A lone tyrosine, the site's only aromatic residue, sat in a loop between aspartates, close to strands bearing both greasy and charged side chains. The target was an SCP2 domain-containing protein from Cytobacillus, and the binder was an antibody Fv.

Target sequence: MKEVTAAFIHEVKTKGHLAVFLKGVTFTLCIRTKDKILCIRFQNGDVKICTPEPTDTYDVLITGTEERICSILMGNEKLRSAIRAKNILVDSTFRRLLFLESLFLLSKQRVS

Starting design: VH: QITLKESGPTLVKPTQTLTLTCTFSGFPLNRVGMSISWIRQPPGKALEWLASINKNDEKDYNPSLKSRLTVTKDTSKNQVVLTMTNMDPVDTATYYCARLREFRFDYWGQGTLVTVSS VL: DIQMTQSPSSLSTSVGDRVTITCRASQDIMFLLAWYQQKPGKAPKLLIYDRDRLQSGVASRFSGSGSGTDFTFTISSLQPEDVATYFCQQFGGTSTTFGQGTKLEIK

Predicted structure:
């Protein structure tokens, strides 16, 4: 999960067309599996992995198996499709849900 | 110190509307995956979830009771209010408010017994 | 809605014994299962969350295991203070439901 998340962040930070997506965007996404929690902070064009503190607030929580979460982060499974299939649980506003779905799909790198 | 406390009437007549208030302290209701929930327990029976409300005023209701339930909050007072219409003797139960956090009820109020009888 | 079937409904055993209680979910709930202890006249107390995570301040003799639809709660060595009713609870569905409870007594 950590490696896939780092690859996602790398794609997001290096693809210039995604910079428009991140402009003015500030929120925290936390991703939880059985044994791990990993948070991603979006802060006005910057994106980084952060370690959650007990007092931290976050705006989106995604819970699921590592396999499903990695598939979503890689752009191989749409976020809303995974929710409908009950493969993950997401607690988010609808606007942030759509933003994240688009970002995960647009950051997908086609391996040739 | 995290606390939750239920308040309201302990005796209600059939057909009347029950209004219960949960007053909480020691935490702000400001995280995703955090809500205040109402759960009841009839004497000697299983717990039954009734309703939940989160920081964004998003509400969930037990589908079998949804037509009878309303949950609201007043963030400035740290209060969550449950309203349940058309009370019946089968609704006699201890009513709890509890904090839901990341798919677990980690803090509960002491509960209040509500008896529905004529 | 996801139904939780808990067994046994009551259990009488001796101090020092290993106690096992099971819950079965009607649908796959991944790891989203909690266990609670309730003593007479008291609110439930969270013991285990996420199937096998011990809540802070809870004794290590309590544990949980399982996955998917079949879950087990274990007390490794029963103590007198463990006399209570135990409930499971799921968060894998659109609403939350509780098991009917297991009343644990000492012989």
């Amino acid at each position: 999960m950590k490696e896939v998340t780092a690859a996602f962040i790398h794609e997001v930070k290096t693809k210039g067309h995604l910079a428009v997506f991140l402009k003015g965007v500030t929120f925290t996404l936390c991703i939880r599996t059985k044994d791990k929690i990993l948070c991603i902070r979006f802060q006005n064009g910057d994106v980084k992995i952060c370690t959650p503190e007990p007092t931290d607030t976050y705006d989106v929580l995604i819970t699921g198996t590592e396999e499903r979460i990695c598939s979503i982060l890689m752009g191989n499974e749409k976020l809303r499709s995974a929710i409908r299939a009950k493969n993950i649980l997401v607690d988010s506003t609808f606007r942030r849900l759509l933003f994240l779905e688009s970002l995960f799909l647009l950051s997908k790198q086609r391996v040739s | 110190q995290i606390t939750l406390k239920e308040s309201g009437p302990t005796l209600v007549k059939p057909t009347q509307t029950l209004t219960l208030t949960c007053t909480f302290s020691g935490f702000p209701l400001n995280r995703v995956g955090m809500s205040i929930s109402w759960i009841r327990q009839p004497p000697g029976k299983a717990l039954e979830w009734l309703a939940s409300i989160n920081k964004n005023d998003e509400k969930d209701y037990n589908p079998s009771l949804k037509s009878r339930l309303t949950v609201t909050k007043d963030t400035s007072k740290n209060q969550v209010v449950l309203t349940m219409t058309n009370m019946d003797p089968v609704d006699t139960a201890t009513y709890y408010c509890a904090r839901l956090r990341e798919f677990r009820f980690d803090y509960w109020g002491q509960g209040t017994l509500v008896t529905v009888s004529s | 809605d996801i139904q939780m079937t808990q067994s046994p409904s009551s259990l009488s055993t001796s101090v020092g014994d290993r106690v096992t209680i099971t819950c079965r979910a009607s649908q796959d709930i991944m790891f989203l299962l909690a266990w609670y202890q309730q003593k007479p006249g008291k609110a439930p107390k969270l013991l285990i969350y996420d199937r096998d995570r011990l809540q802070s301040g809870v004794a290590s003799r309590f544990s949980g295991s399982g996955s998917g639809t079949d879950f087990t709660f274990t007390i490794s060595s029963l103590q007198p203070e463990d006399v209570a009713t135990y409930f499971c609870q799921q968060f894998g569905g659109t609403s939350t439901t509780f098991g009917q409870g297991t009343k644990l007594e000492i012989k």

All structures and binding effects here were computed predictions, not measurements. Each mutant was compared with the parent sequence, meaning the best design up to that point. Numbering ran sequentially along each chain.

## Light-chain R53A

Here R53A lowered predicted binding. It removed a long, positive side chain from CDR-L2, but neither the start nor the mutant could be placed reliably on the target, so contacts offered no explanation.

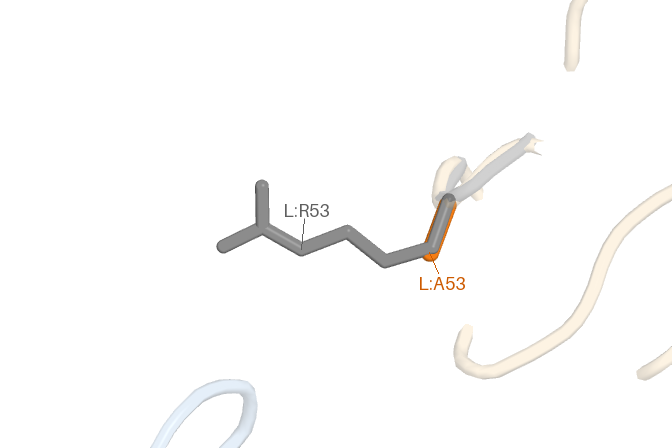
Light-chain R53A, with the old binder laid onto the new pose, the old side chain gray and the new orange; target residues, blue in close-ups, were too distant to draw. These views use one predicted model apiece and draw its polar contacts as dashes; the discussion ignores those that don't recur across predictions.

## Light-chain L32M

The thing to know about L32M was that it weakened the modelled interaction. A branched CDR-L1 side chain became longer and more flexible, but with both poses uncertain, the cause stayed unclear.

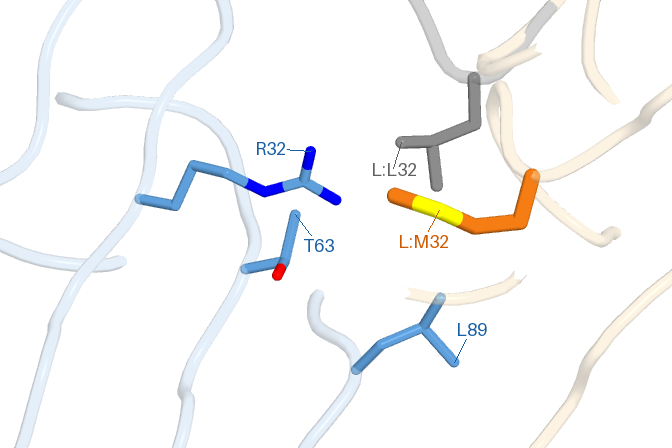
Light-chain L32M with target R32, T63 and L89.

## Light-chain G92V

With the parent sequence as the baseline, G92V raised predicted affinity and was carried forward. The previously uncertain pose became well defined, with the CDR-L3 valine against target K86. Valine may have supplied a surface for the lysine's hydrocarbon stem while stiffening the loop.

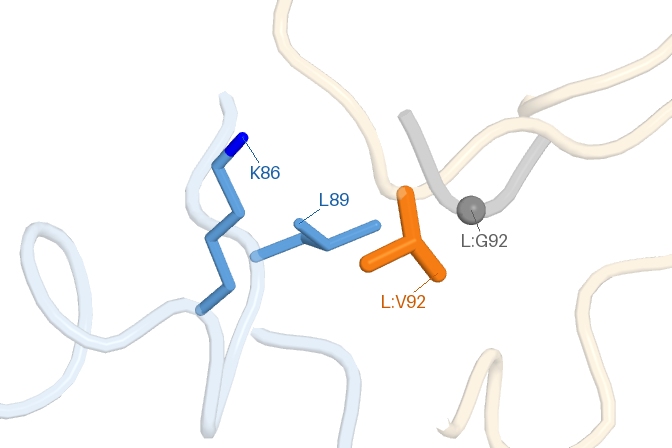
Light-chain G92V with target K86 and L89.

## Light-chain D50L

The D50L mutant was predicted to be a far worse binder than the parent sequence. The CDR-L2 aspartate had formed a salt bridge with target R32, whereas the mutant had no reliable placement. Leucine cannot balance an arginine's charge, which probably explained the loss.

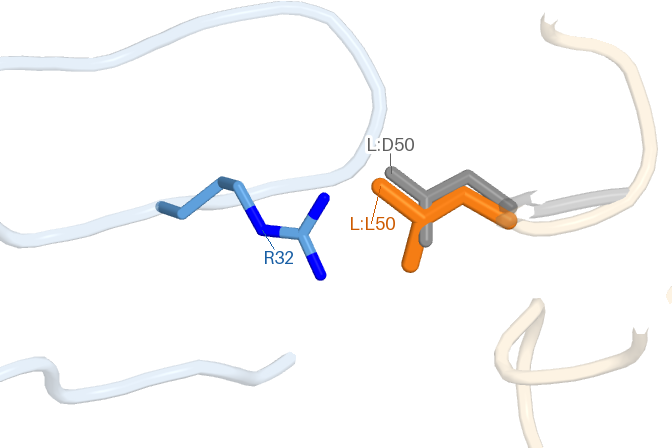
Light-chain D50L, laid onto the earlier design's pose, with target R32.

## Heavy-chain G33K

Here G33K lowered computed binding. The CDR-H1 glycine had only grazed target D91, and with lysine the pose became uncertain. Although lysine might have paired with that aspartate, its length may have been hard to accommodate.

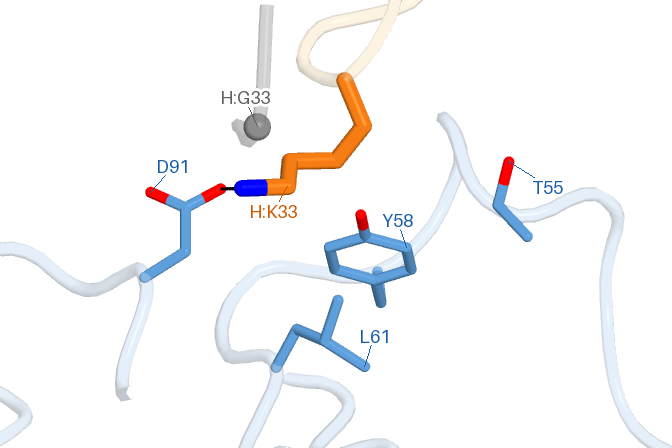
Heavy-chain G33K with target T55, Y58, L61 and D91.

## Heavy-chain F103Y

F103Y strengthened the predicted interaction and was kept. The CDR-H3 ring still lay against target T63 and L89, and now also hydrogen-bonded to target D91. Elsewhere, heavy-chain R31 gained a hydrogen bond to the backbone of target D56. Tyrosine apparently suited a greasy patch with an acidic edge.

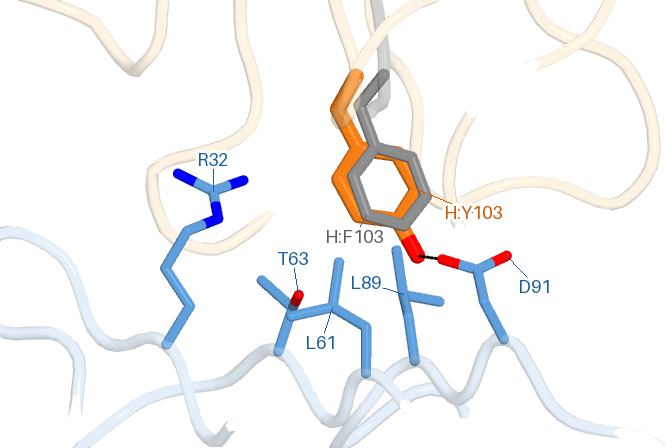
Heavy-chain F103Y with target R32, L61, T63, L89 and D91.

## Light-chain F31L

Against the parent sequence, F31L sharply lowered expected affinity. The CDR-L1 phenylalanine had rested on target T33, K34, T63 and G64, but leucine left the docking unresolved. A broad, flat ring probably covered this surface in a way a branched chain could not.

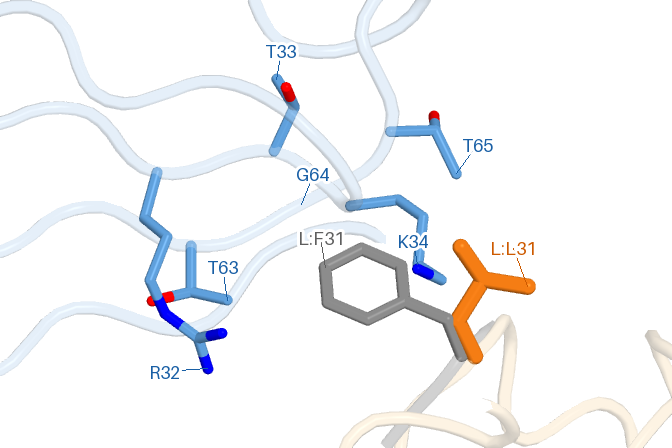
Light-chain F31L, laid onto the earlier design's pose, with target residues including T33, K34, T63 and G64.

## Heavy-chain G33N

The G33N mutant was a worse predicted binder than the parent sequence. Where glycine had brushed target D91, asparagine leaned on target L61. Heavy-chain R31 and R101 gained packing and a salt bridge, respectively, with target D56, but heavy-chain E102 lost its hydrogen bond to target Y58. The added bulk may have shifted the loops at a cost that the new contacts did not repay.

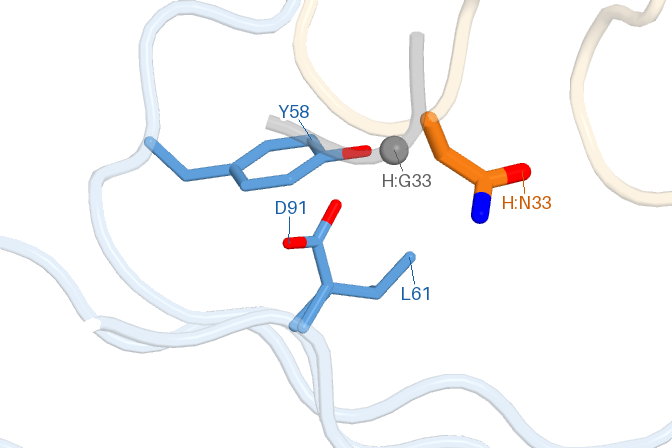
Heavy-chain G33N with target Y58, L61 and D91.

## Light-chain V92I

Here V92I kept predicted binding about steady, so valine stayed. Isoleucine preserved the contact with target K86 and reached target L89, while light-chain R53 no longer sat near the like charge of target K34. Neither change brought a clear benefit, suggesting that valine already provided enough bulk.

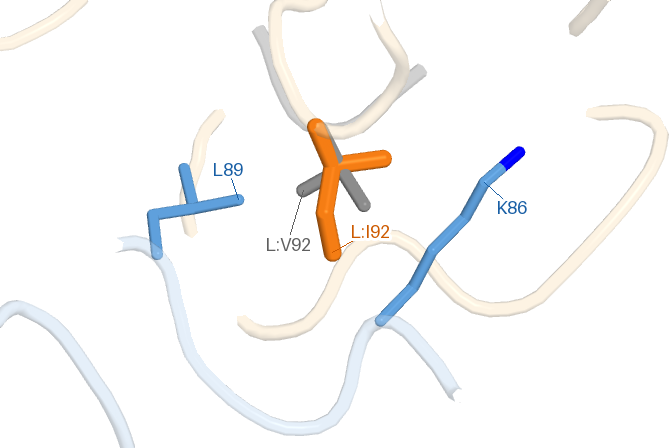
Light-chain V92I with target K86 and L89.

## Light-chain F31Y

The main point about F31Y was that it left the computed strength of the interaction essentially alone, and it was not adopted. Tyrosine still packed against target T33, K34 and G64, though not T63, and added hydrogen bonds to the target backbone at R32, K34 and G64. Heavy-chain R31 also picked up target T55. The ring seemed to matter most, with the new bonds perhaps only repaying the cost of stripping water from polar groups.

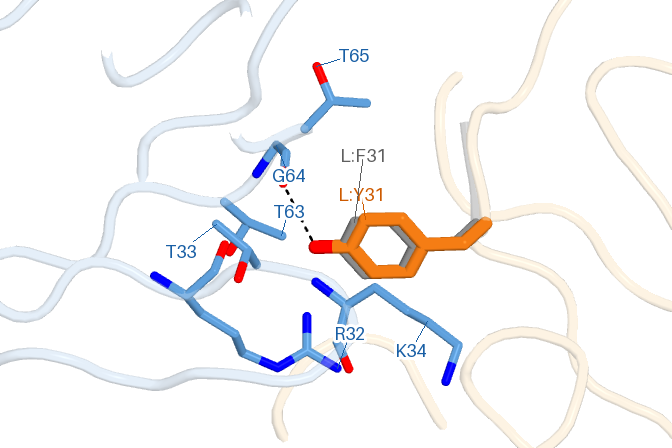
Light-chain F31Y with target R32, T33, K34, T63, G64 and T65.

## Light-chain D52W

With the parent sequence as the baseline, D52W lowered modelled affinity. The CDR-L2 aspartate's salt bridge to target K34 gave way to a tryptophan that merely skimmed target K34 and D35. Light-chain R53 also lost its salt bridge to target D35, along with its proximity to target K34. Charge pairing appeared more useful than bulk beside this loop.

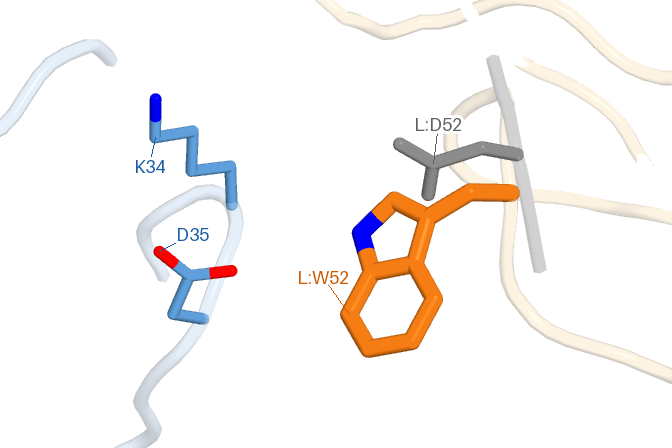
Light-chain D52W with target K34 and D35.

## Light-chain R53K

The R53K mutant was predicted to be about as good a binder as the parent sequence, which was retained. Arginine had paired with target D35 while lying near the positive target K34. Lysine exchanged both for a hydrogen bond to the backbone of target K34, plausibly an even trade. Together with the alanine result, this suggested a preference for a long, basic side chain.

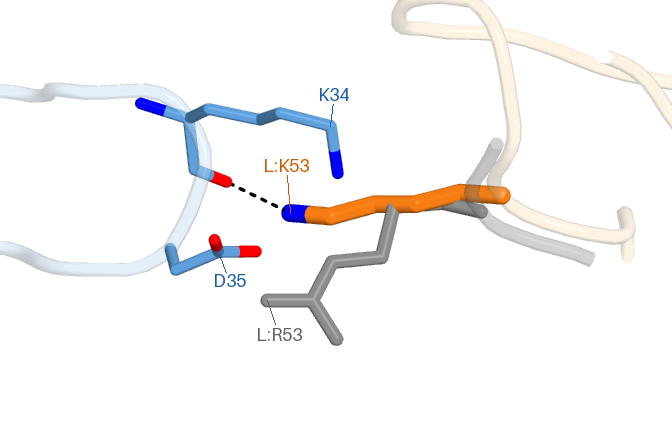
Light-chain R53K with target K34 and D35.

## Light-chain L32V

Here L32V held computed binding roughly level, and leucine remained. Leucine had contacted target T63 and L89, while the shorter valine reached only L89. The T63 contact therefore looked dispensable. Branched side chains may have fitted better than methionine, although that edit was made on an earlier parent sequence.

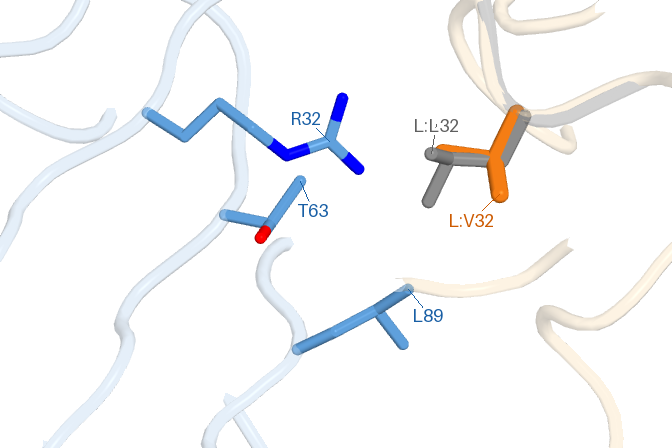
Light-chain L32V with target R32, T63 and L89.

## Heavy-chain V32W

V32W weakened the predicted interaction with the target. The CDR-H1 valine had nestled against target Y58, D59, V60 and D91. Tryptophan gave up V60, spread onto target S92 and T93, and made backbone hydrogen bonds with target Y58 and D59. However, heavy-chain E102 lost its hydrogen bond to target Y58, as it had with heavy-chain G33N. Crowding in CDR-H1 may have disturbed the neighbouring CDR-H3.

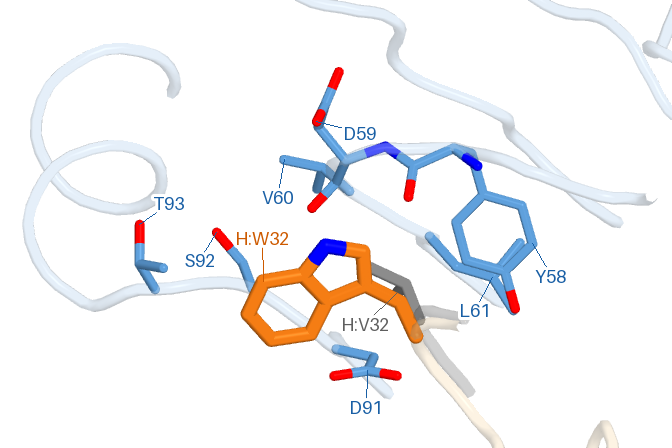
Heavy-chain V32W with target Y58, D59, V60, L61, D91, S92 and T93.

## Heavy-chain G33A

Relative to the parent sequence, G33A raised expected affinity and was carried forward. Alanine turned glycine's glancing contact with target D91 into proper packing. Light-chain D52 gained packing against target K34, while light-chain R53 lost both its closeness to that lysine and its salt bridge to target D35. There seemed to be room for a methyl group where asparagine and lysine had been too large.

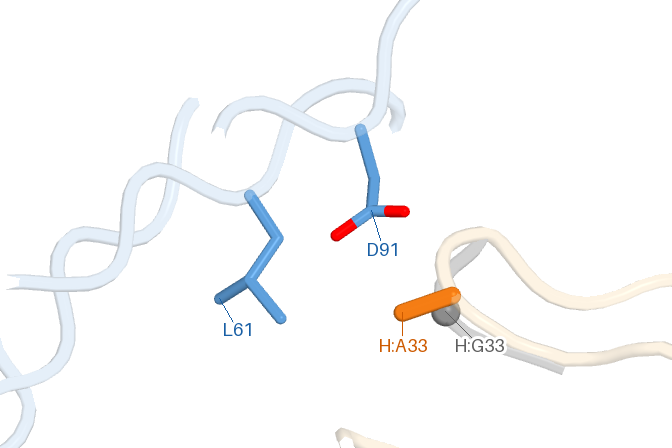
Heavy-chain G33A with target L61 and D91.

## Light-chain R51T

The R51T mutant was a better predicted binder than the parent sequence and replaced it. The CDR-L2 arginine had pressed against target K34, bringing positive charges together, whereas threonine hardly reached it. Light-chain D52 lost its packing against that lysine, and heavy-chain R31 gained a hydrogen bond to the backbone of target T55. Relief of repulsion was a likely reason for the gain.

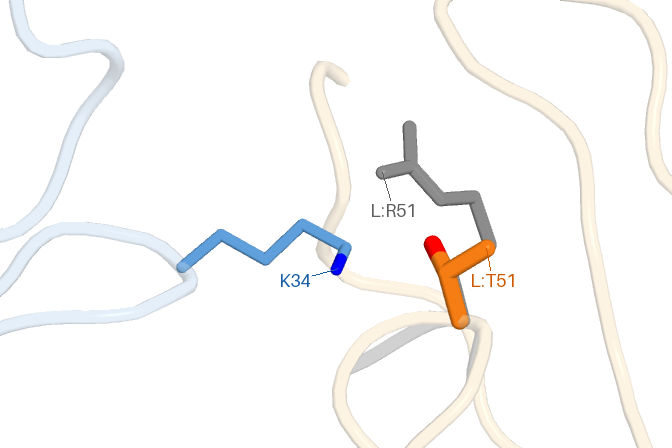
Light-chain R51T with target K34.

## The resulting design

The best design overall combined heavy-chain G33A+F103Y with light-chain R51T+G92V. It was predicted to bind far better than the start, and its interface was modelled with confidence.

Final sequence: VH: QITLKESGPTLVKPTQTLTLTCTFSGFPLNRVAMSISWIRQPPGKALEWLASINKNDEKDYNPSLKSRLTVTKDTSKNQVVLTMTNMDPVDTATYYCARLREYRFDYWGQGTLVTVSS VL: DIQMTQSPSSLSTSVGDRVTITCRASQDIMFLLAWYQQKPGKAPKLLIYDTDRLQSGVASRFSGSGSGTDFTFTISSLQPEDVATYFCQQFVGTSTTFGQGTKLEIK

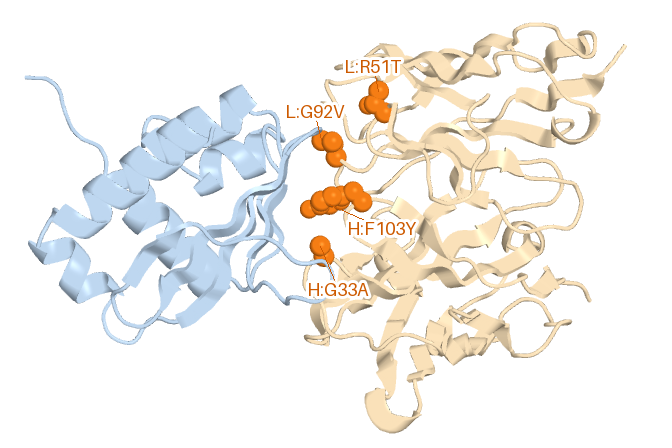
The whole final complex, with the target pale blue, the binder pale orange and the side chains that differed from the start as orange spheres.

## What this target wanted from a binder

The predictions favored aromatic anchors on both chains: tyrosine at heavy-chain 103, covering target T63 and L89 while bonding to D91, and phenylalanine or tyrosine at light-chain 31, over target T33, K34 and G64. Branched hydrophobic residues supported them, with valine or isoleucine at light-chain 92 against target K86, and leucine or valine at light-chain 32 against target L89.

In CDR-L2, they favored aspartates at light-chain 50 and 52, opposite target R32 and K34, and a small neutral residue at light-chain 51. Arginine or lysine suited light-chain 53, where arginine again paired with target D35 in the final model. In CDR-H1, they favored compact residues, valine at heavy-chain 32 and alanine at 33, which left heavy-chain E102 bonded to target Y58.

The predictions argued against removing the light-chain 31 ring, replacing either aspartate with a hydrophobic residue, keeping arginine at light-chain 51, or crowding heavy-chain 32 and 33, even when a larger side chain made more contacts.